Side-chain replacements in a minibinder against an L,D-transpeptidase family protein

The target is a murein L,D-transpeptidase catalytic domain family protein from Gammaproteobacteria, with this sequence: MIDYGKPSSQKRFWVIDAAKRKVLFASYVSHGKNSGALYARNFSNVVNSHQTSIGIFRAAETYYGKHGYSLRLDGLSKGINDNARRRAIVIHGATYAHPSVIAKTGQLGRSWGCPALPSYLSKKVINTIKNGTYIYAFA

The starting design is a helical minibinder of 91 residues: LKYSMSEIVKMVSDHPDLVVLFKLMFKIVEEEDSKAIENILNDILDEVVKEYKKNGGKVSRAAGHRLAAKFLRRLVKQADKDEAEEKKKNQ

The predicted pose of the binder on its target:
Amino acid sequence: MIDYGKPSSQKRFWVIDAAKRKVLFASYVSHGKNSGALYARNFSNVVNSHQTSIGIFRAAETYYGKHGYSLRLDGLSKGINDNARRRAIVIHGATYAHPSVIAKTGQLGRSWGCPALPSYLSKKVINTIKNGTYIYAFA
Amino acid sequence: LKYSMSEIVKMVSDHPDLVVLFKLMFKIVEEEDSKAIENILNDILDEVVKEYKKNGGKVSRAAGHRLAAKFLRRLVKQADKDEAEEKKKNQ
Repeated sequence: MIDYGKPSSQKRFWVIDAAKRKVLFASYVSHGKNSGALYARNFSNVVNSHQTSIGIFRAAETYYGKHGYSLRLDGLSKGINDNARRRAIVIHGATYAHPSVIAKTGQLGRSWGCPALPSYLSKKVINTIKNGTYIYAFA
Repeated sequence: LKYSMSEIVKMVSDHPDLVVLFKLMFKIVEEEDSKAIENILNDILDEVVKEYKKNGGKVSRAAGHRLAAKFLRRLVKQADKDEAEEKKKNQ
């Protein structure tokens, strides 16, 4: 789950294992630069908006791209995030998503709409949730 | 639980993304032994039923998403609380 109602300076990304009743990961996560600065306030399904989408996604396949190891997301919320695959919205690692950026600037770095994780955590998270896990992003 | 999954799914059936969300919420509680998590879901489902009746047999997409988010925020809060209690026992 991703709670975009929280500022980027707080942990707002969680992976929950319901069977073990446990939070497997709790992390920071970036939002799109045109969604807001400290807070994501504006969301879009529009190609090239540079805005984050909310709604339900399903984690799909992994690949290596310009952001390194990445996880494709399929948007399941028609009209809200169903352009996610077309927009190439993926979970990936990034140094601008490291907590140290918060110490320097007061906020986390921002993407072009992808949920970016700290680079030291991203592969472990991606391998845990790939191939069919549901992701709910909300504000 | 006070309500069946089939009852709640019917109430949100106009919105396929809400159907997915509420099925997942029931699965989470089904796999839990925690009375606290079950009570959280019952509280949320009471609000869903209230919205359904109040709006003439409809749960709006926005209301459904708001209530699902409320459940998930409470779930994380409960999980953080449970982790803190476990650490105290290990000291």

The site is a largely hydrophobic stretch of the target's strands, including Met1, Trp14, Ile16, Val23, Ile56, Tyr134, Tyr136 and Phe138. Target Asp3, Arg21, Lys22 and the loop around Ser77 and Lys78 offer polar partners. The binder meets this surface mainly with helices 2 and 4. All structures and binding changes described here are computed, not measured. Each variant is made from the best design so far and compared with it, and replacements always refer to the binder.

The first variant is D17H, in helix 2, where the binder's aspartate rests against target Ser77 and forms a hydrogen bond with it. The variant is predicted to bind more weakly. It cannot be placed reliably on the target, so its contacts are unknown, but a compact carboxylate may suit the serine better than an imidazole ring does.

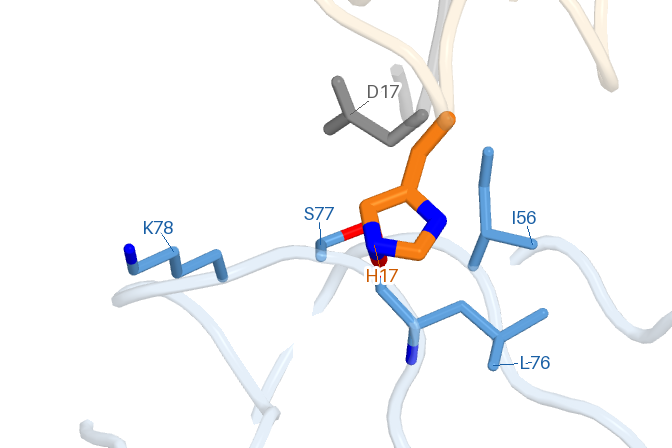
D17H beside target Ile56, Leu76, Ser77 and Lys78, with the old side chain gray, the new one orange and target residues blue. These views use one predicted model apiece and draw its polar contacts as dashes; the discussion ignores those that don't recur across predictions.

A69W replaces a helix 4 alanine that lies against target Phe138. Predicted affinity falls. No dependable bound arrangement emerges, and one can only suppose that an indole needs more room than this position offers.

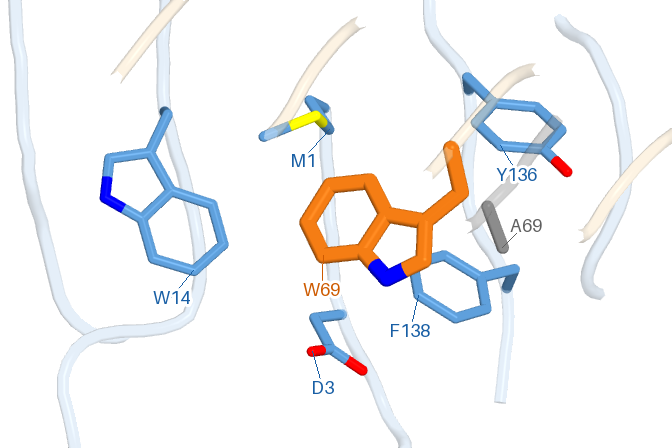
A69W with target Met1, Asp3, Trp14, Tyr136 and Phe138.

One turn along, L72R changes a leucine nestled among target Met1, Tyr136 and Phe138. This variant underperforms in silico, so the starting design stays. The geometry of the complex is uncertain, though putting a charge among nonpolar and aromatic side chains is generally costly.

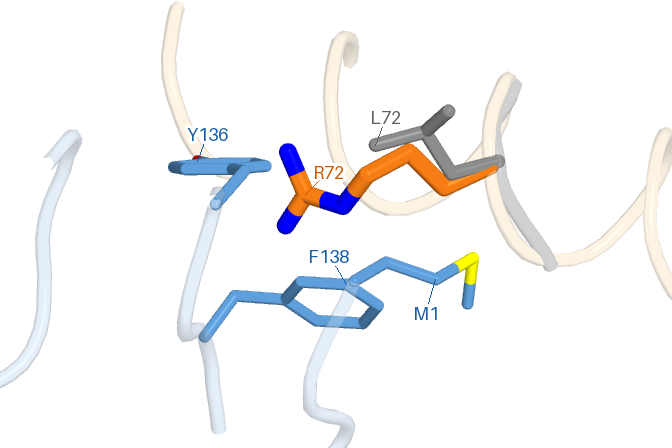
L72R, laid onto the earlier design's pose, with target Met1, Tyr136 and Phe138.

A79L lies farther along helix 4, where the alanine only grazes target Val23. Predicted affinity rises sharply, and the replacement is carried forward. The leucine settles against target Arg21 and Val23, probably filling space that a methyl group leaves open. Arginine can be a partner in such packing because its charged tip sits on a hydrocarbon stem. The gain comes even though binder Glu31 loses its hydrogen bond to the backbone of target Ala19.

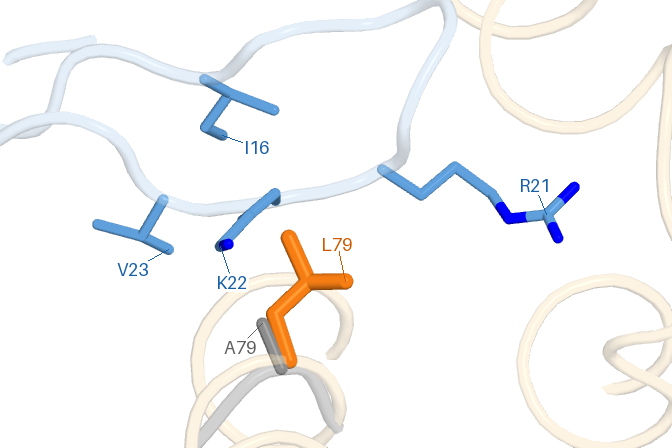
A79L with target Ile16, Arg21, Lys22 and Val23.

V76L lengthens a helix 4 valine that touches target Met1 and Trp14. Predicted binding is about the same, and valine is retained. Leucine meets the same partners, while binder Arg73 loses its packing against target Asp3. The extra carbon seems to find little useful surface.

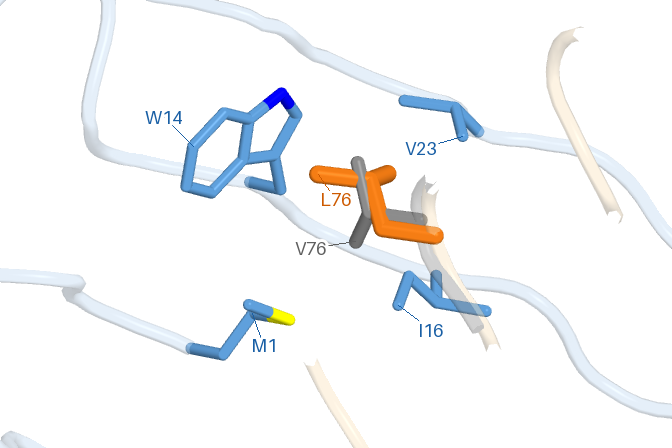
V76L with target Met1, Trp14, Ile16 and Val23.

L79W puts tryptophan in place of the leucine lying against target Arg21 and Val23. It comes out far behind in the prediction. The ring touches target Ile16 and Val23 but not Arg21. Binder Glu32 also loses its salt bridge to that arginine, although binder Glu31 gains a backbone hydrogen bond to it. With both alanine and tryptophan well behind leucine, the position appears to favor a nonpolar side chain of intermediate size.

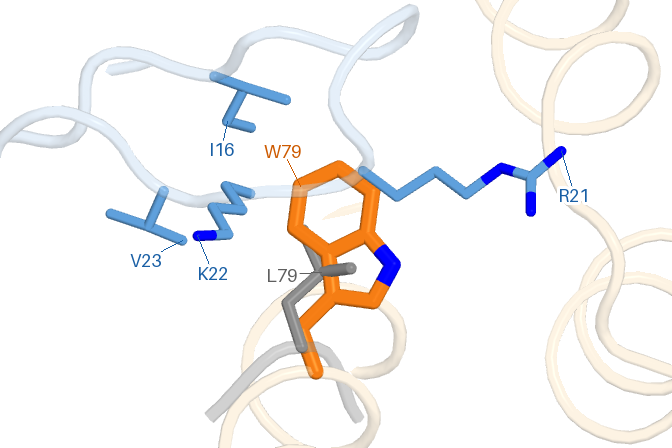
L79W with target Ile16, Arg21, Lys22 and Val23.

V76W returns to the valine contacting target Met1 and Trp14. The variant is predicted to bind much more weakly. Tryptophan keeps those partners and reaches target Val23, while binder Leu79 loses its own contact with Val23. The two binder residues are a helical turn apart and may be competing for one patch, so an added contact need not be a net gain.

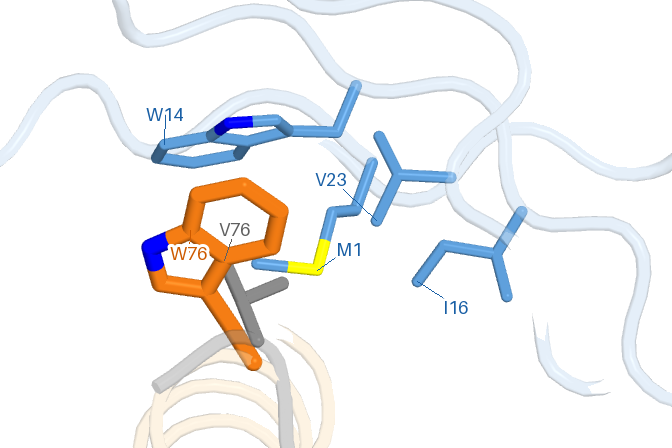
V76W with target Met1, Trp14, Ile16 and Val23.

V76I exchanges the same valine, beside target Met1 and Trp14, for another beta-branched residue. Predicted affinity hardly moves, and valine stays. Isoleucine additionally reaches target Ile16, but binder Ile28 loses contact with target Ala18, and the changes may offset each other.

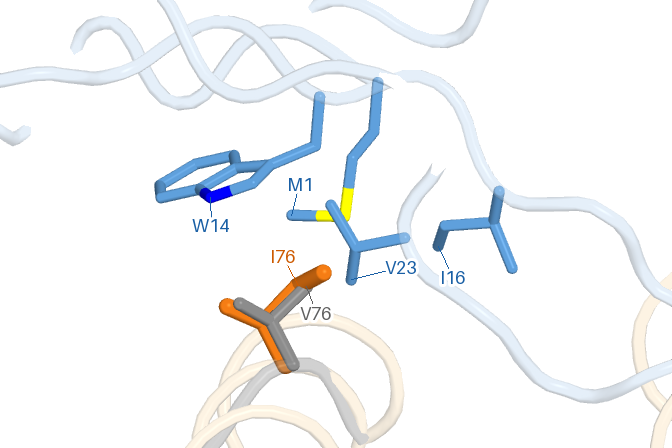
V76I with target Met1, Trp14, Ile16 and Val23.

R61D reverses a charge in helix 4, where the arginine donates a hydrogen bond to the backbone of target Lys78 and leans on target Ile80. The variant comes out behind in the prediction. Aspartate merely brushes Ile80, and the salt bridge between binder Glu32 and target Arg21 disappears as well. A short carboxylate presumably cannot stand in for a long hydrogen-bond donor.

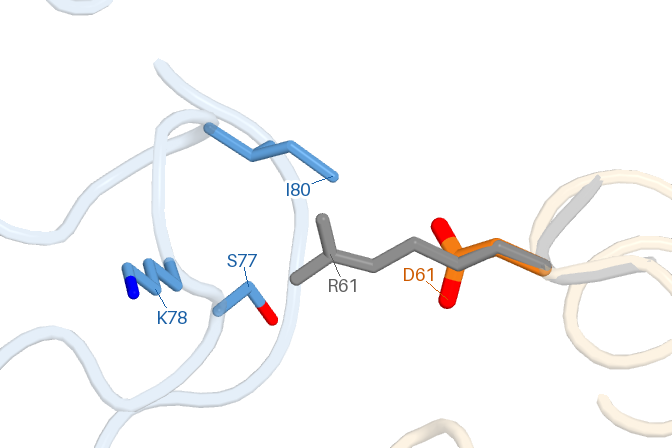
R61D with target Ser77, Lys78 and Ile80.

A68W alters a helix 4 alanine that sits against target Tyr136. Predicted affinity falls steeply. The prediction gives no trustworthy placement of this binder, so crowding by the rigid indole is a plausible cause but no more than that.

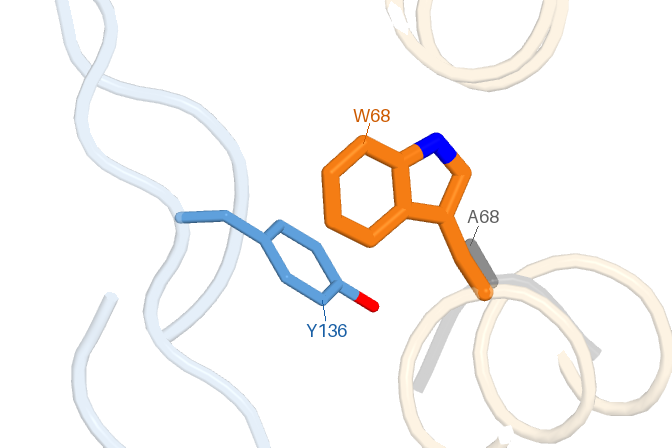
A68W with target Tyr136.

E32S shortens the glutamate at the end of helix 2, which lies along target Arg21 and, in the best design so far, forms a salt bridge with it. The variant is predicted to bind much more tightly, and E32S is carried forward alongside A79L. Serine still touches Arg21 and now makes a backbone hydrogen bond to it. Elsewhere, packing is lost between binder Val20 and target Ile56, and between binder Arg73 and target Asp3. Perhaps the small side chain lets the arginine approach the main chain, an arrangement that could be worth more than the charge pair.

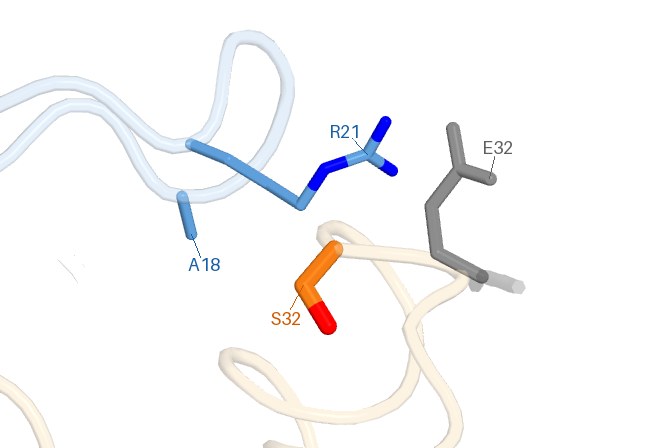
E32S, with the old binder laid onto the new pose, beside target Ala18 and Arg21.

V76L is now made in the design containing Ser32, where the valine still touches target Met1 and Trp14. The two designs come out about level in the prediction, so valine remains. Leucine again keeps the same partners, which suggests that a modest increase in size is tolerated here without being useful.

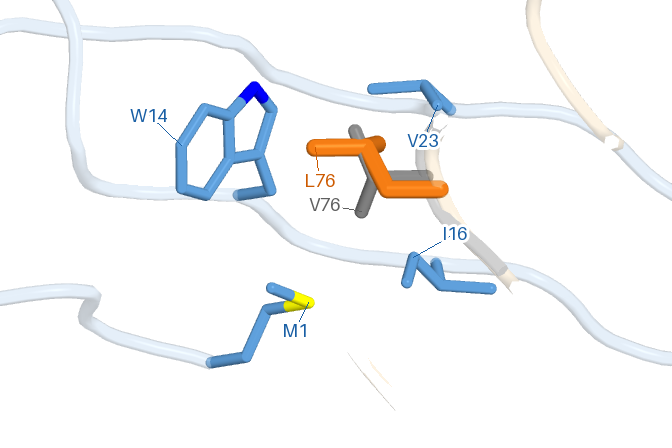
V76L in the Ser32 design, with target Met1, Trp14, Ile16 and Val23.

V20I enlarges a helix 2 valine that contacts target Tyr134. Predicted affinity is essentially unchanged, and the replacement is not kept. Isoleucine touches target Ile56 and Leu76 as well as Tyr134. The contacts do not explain why this wider reach brings no benefit.

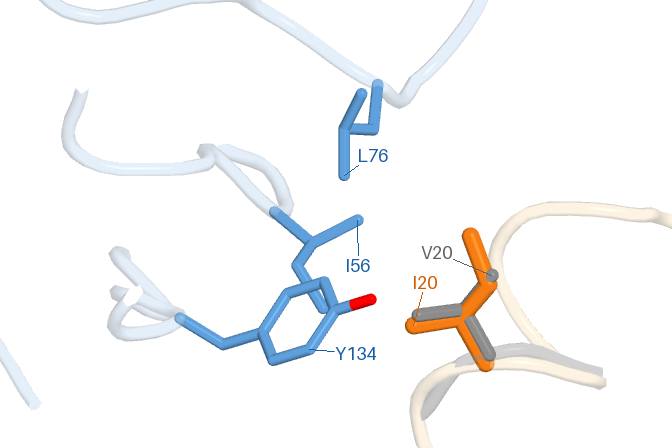
V20I with target Ile56, Leu76 and Tyr134.

D33G removes the side chain of an aspartate in the loop after helix 2, which has only glancing contact with target Arg21. The variant performs about equally in silico, and aspartate stays. Glycine is just as peripheral, but binder Ser32 loses its backbone hydrogen bond to Arg21. That this costs so little cautions against crediting that bond alone for the effect of E32S.

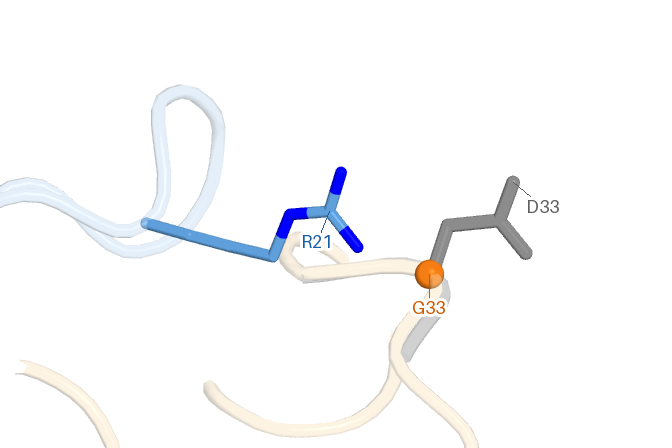
D33G with target Arg21.

A69H revisits the alanine facing target Phe138. It underperforms in silico by a wide margin. Histidine touches target Tyr136 and Phe138 and forms a hydrogen bond to the tyrosine, and binder Val20 regains target Ile56. However, binder Ala68 loses contact with Tyr136, and binder Asp17 loses its hydrogen bond to target Ser77. Taken with A69W, this suggests that a ring here disturbs the seating of the helices.

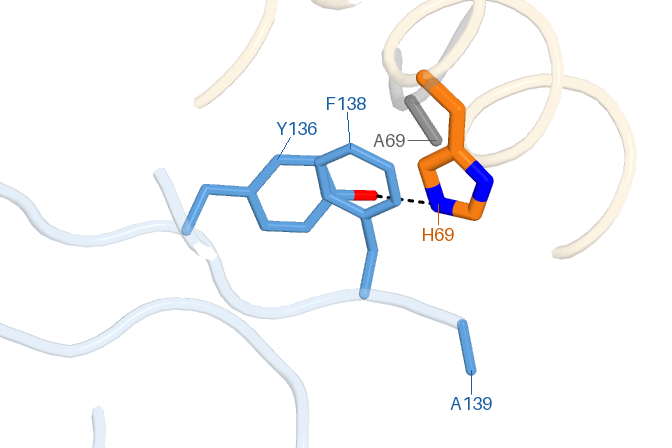
A69H with target Tyr136, Phe138 and Ala139.

S32D replaces the serine that touches target Arg21 and makes a backbone hydrogen bond to it. Predicted affinity falls. Aspartate stays against the arginine but trades that bond for a salt bridge, and binder Glu31 loses contact with target Ala18. A new hydrogen bond from binder Ser34 to Arg21 does not compensate, nor does restored packing of binder Val20 and Arg73 against target Ile56 and Asp3, respectively. Both acidic residues trail serine, possibly because stripping water from a carboxylate costs more than the salt bridge returns.

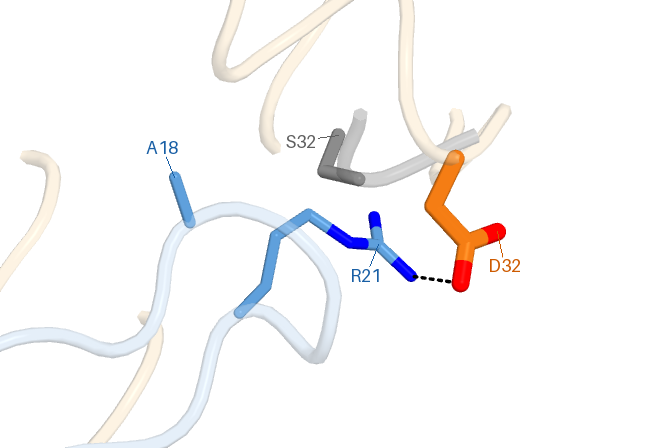
S32D with target Ala18 and Arg21.

R61V puts a short nonpolar side chain in place of the arginine that reaches target Ile80 and the backbone of target Lys78. The variant is predicted to bind more weakly. Valine makes no lasting contact with the target, though binder Val20 regains target Ile56. Since valine and aspartate both fall short, the likely problem is the loss of arginine's reach and hydrogen bond.

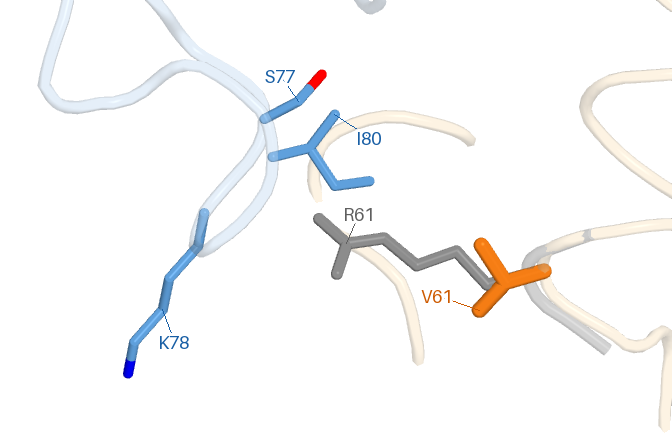
R61V with target Ser77, Lys78 and Ile80.

A68L changes the alanine next to target Tyr136. Predicted binding holds about steady, and alanine is retained. Leucine lies against the same tyrosine, and binder Arg73 regains its packing against target Asp3. The position seems to have room for a moderate aliphatic side chain, though not for tryptophan.

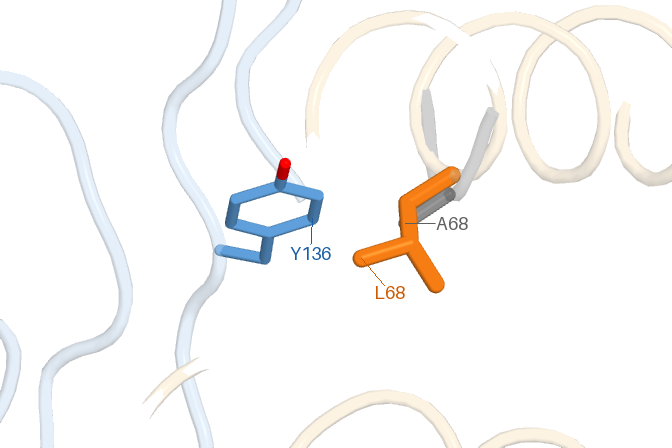
A68L with target Tyr136.

The best design overall is A79L+E32S, which is predicted to bind much more tightly than the start and has a confidently modelled interface. Its sequence is: LKYSMSEIVKMVSDHPDLVVLFKLMFKIVEESDSKAIENILNDILDEVVKEYKKNGGKVSRAAGHRLAAKFLRRLVKQLDKDEAEEKKKNQ

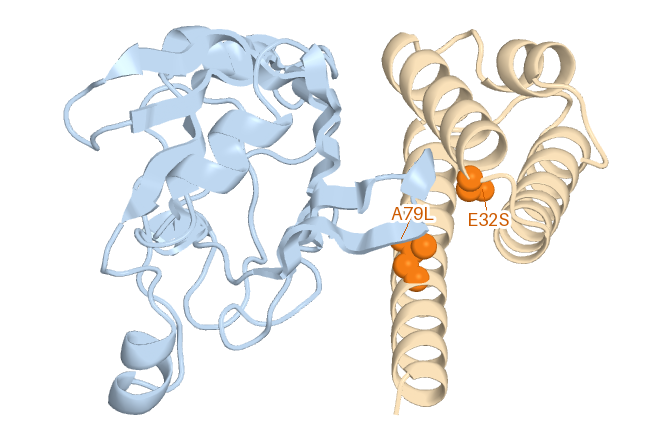
The whole final complex, with the target pale blue, the binder pale orange and the side chains of binder Ser32 and Leu79 as orange spheres.

Against this target, the predictions favor a nonpolar binder face whose side chains are sized to the space available. On helix 4, Leu72 covers target Met1, Tyr136 and Phe138, while Leu79 covers target Ile16, Arg21 and Val23 and does far better than alanine or tryptophan. Position 76 accepts valine, leucine or isoleucine, position 68 accepts alanine or leucine, and position 69 does best as alanine among the residues tried. On helix 2, valine and isoleucine serve about equally at position 20. Binder Leu21, Leu24 and His65 add contacts around target Tyr134 and Tyr136, though no variant tests them.

Among the polar positions, the predictions favor binder Asp17 for its hydrogen bond to target Ser77, the long Arg61 for reaching the backbone of target Lys78, and the small, neutral Ser32 beside target Arg21. Binder Arg73 and Glu86, also untested, form modelled salt bridges with target Asp3 and Lys22, respectively. The predictions disfavor tryptophan at binder positions 68, 69, 76 and 79, histidine at 17 and 69, arginine at 72, short side chains at 61, and an acidic residue at 32, even though it can pair with the target's arginine.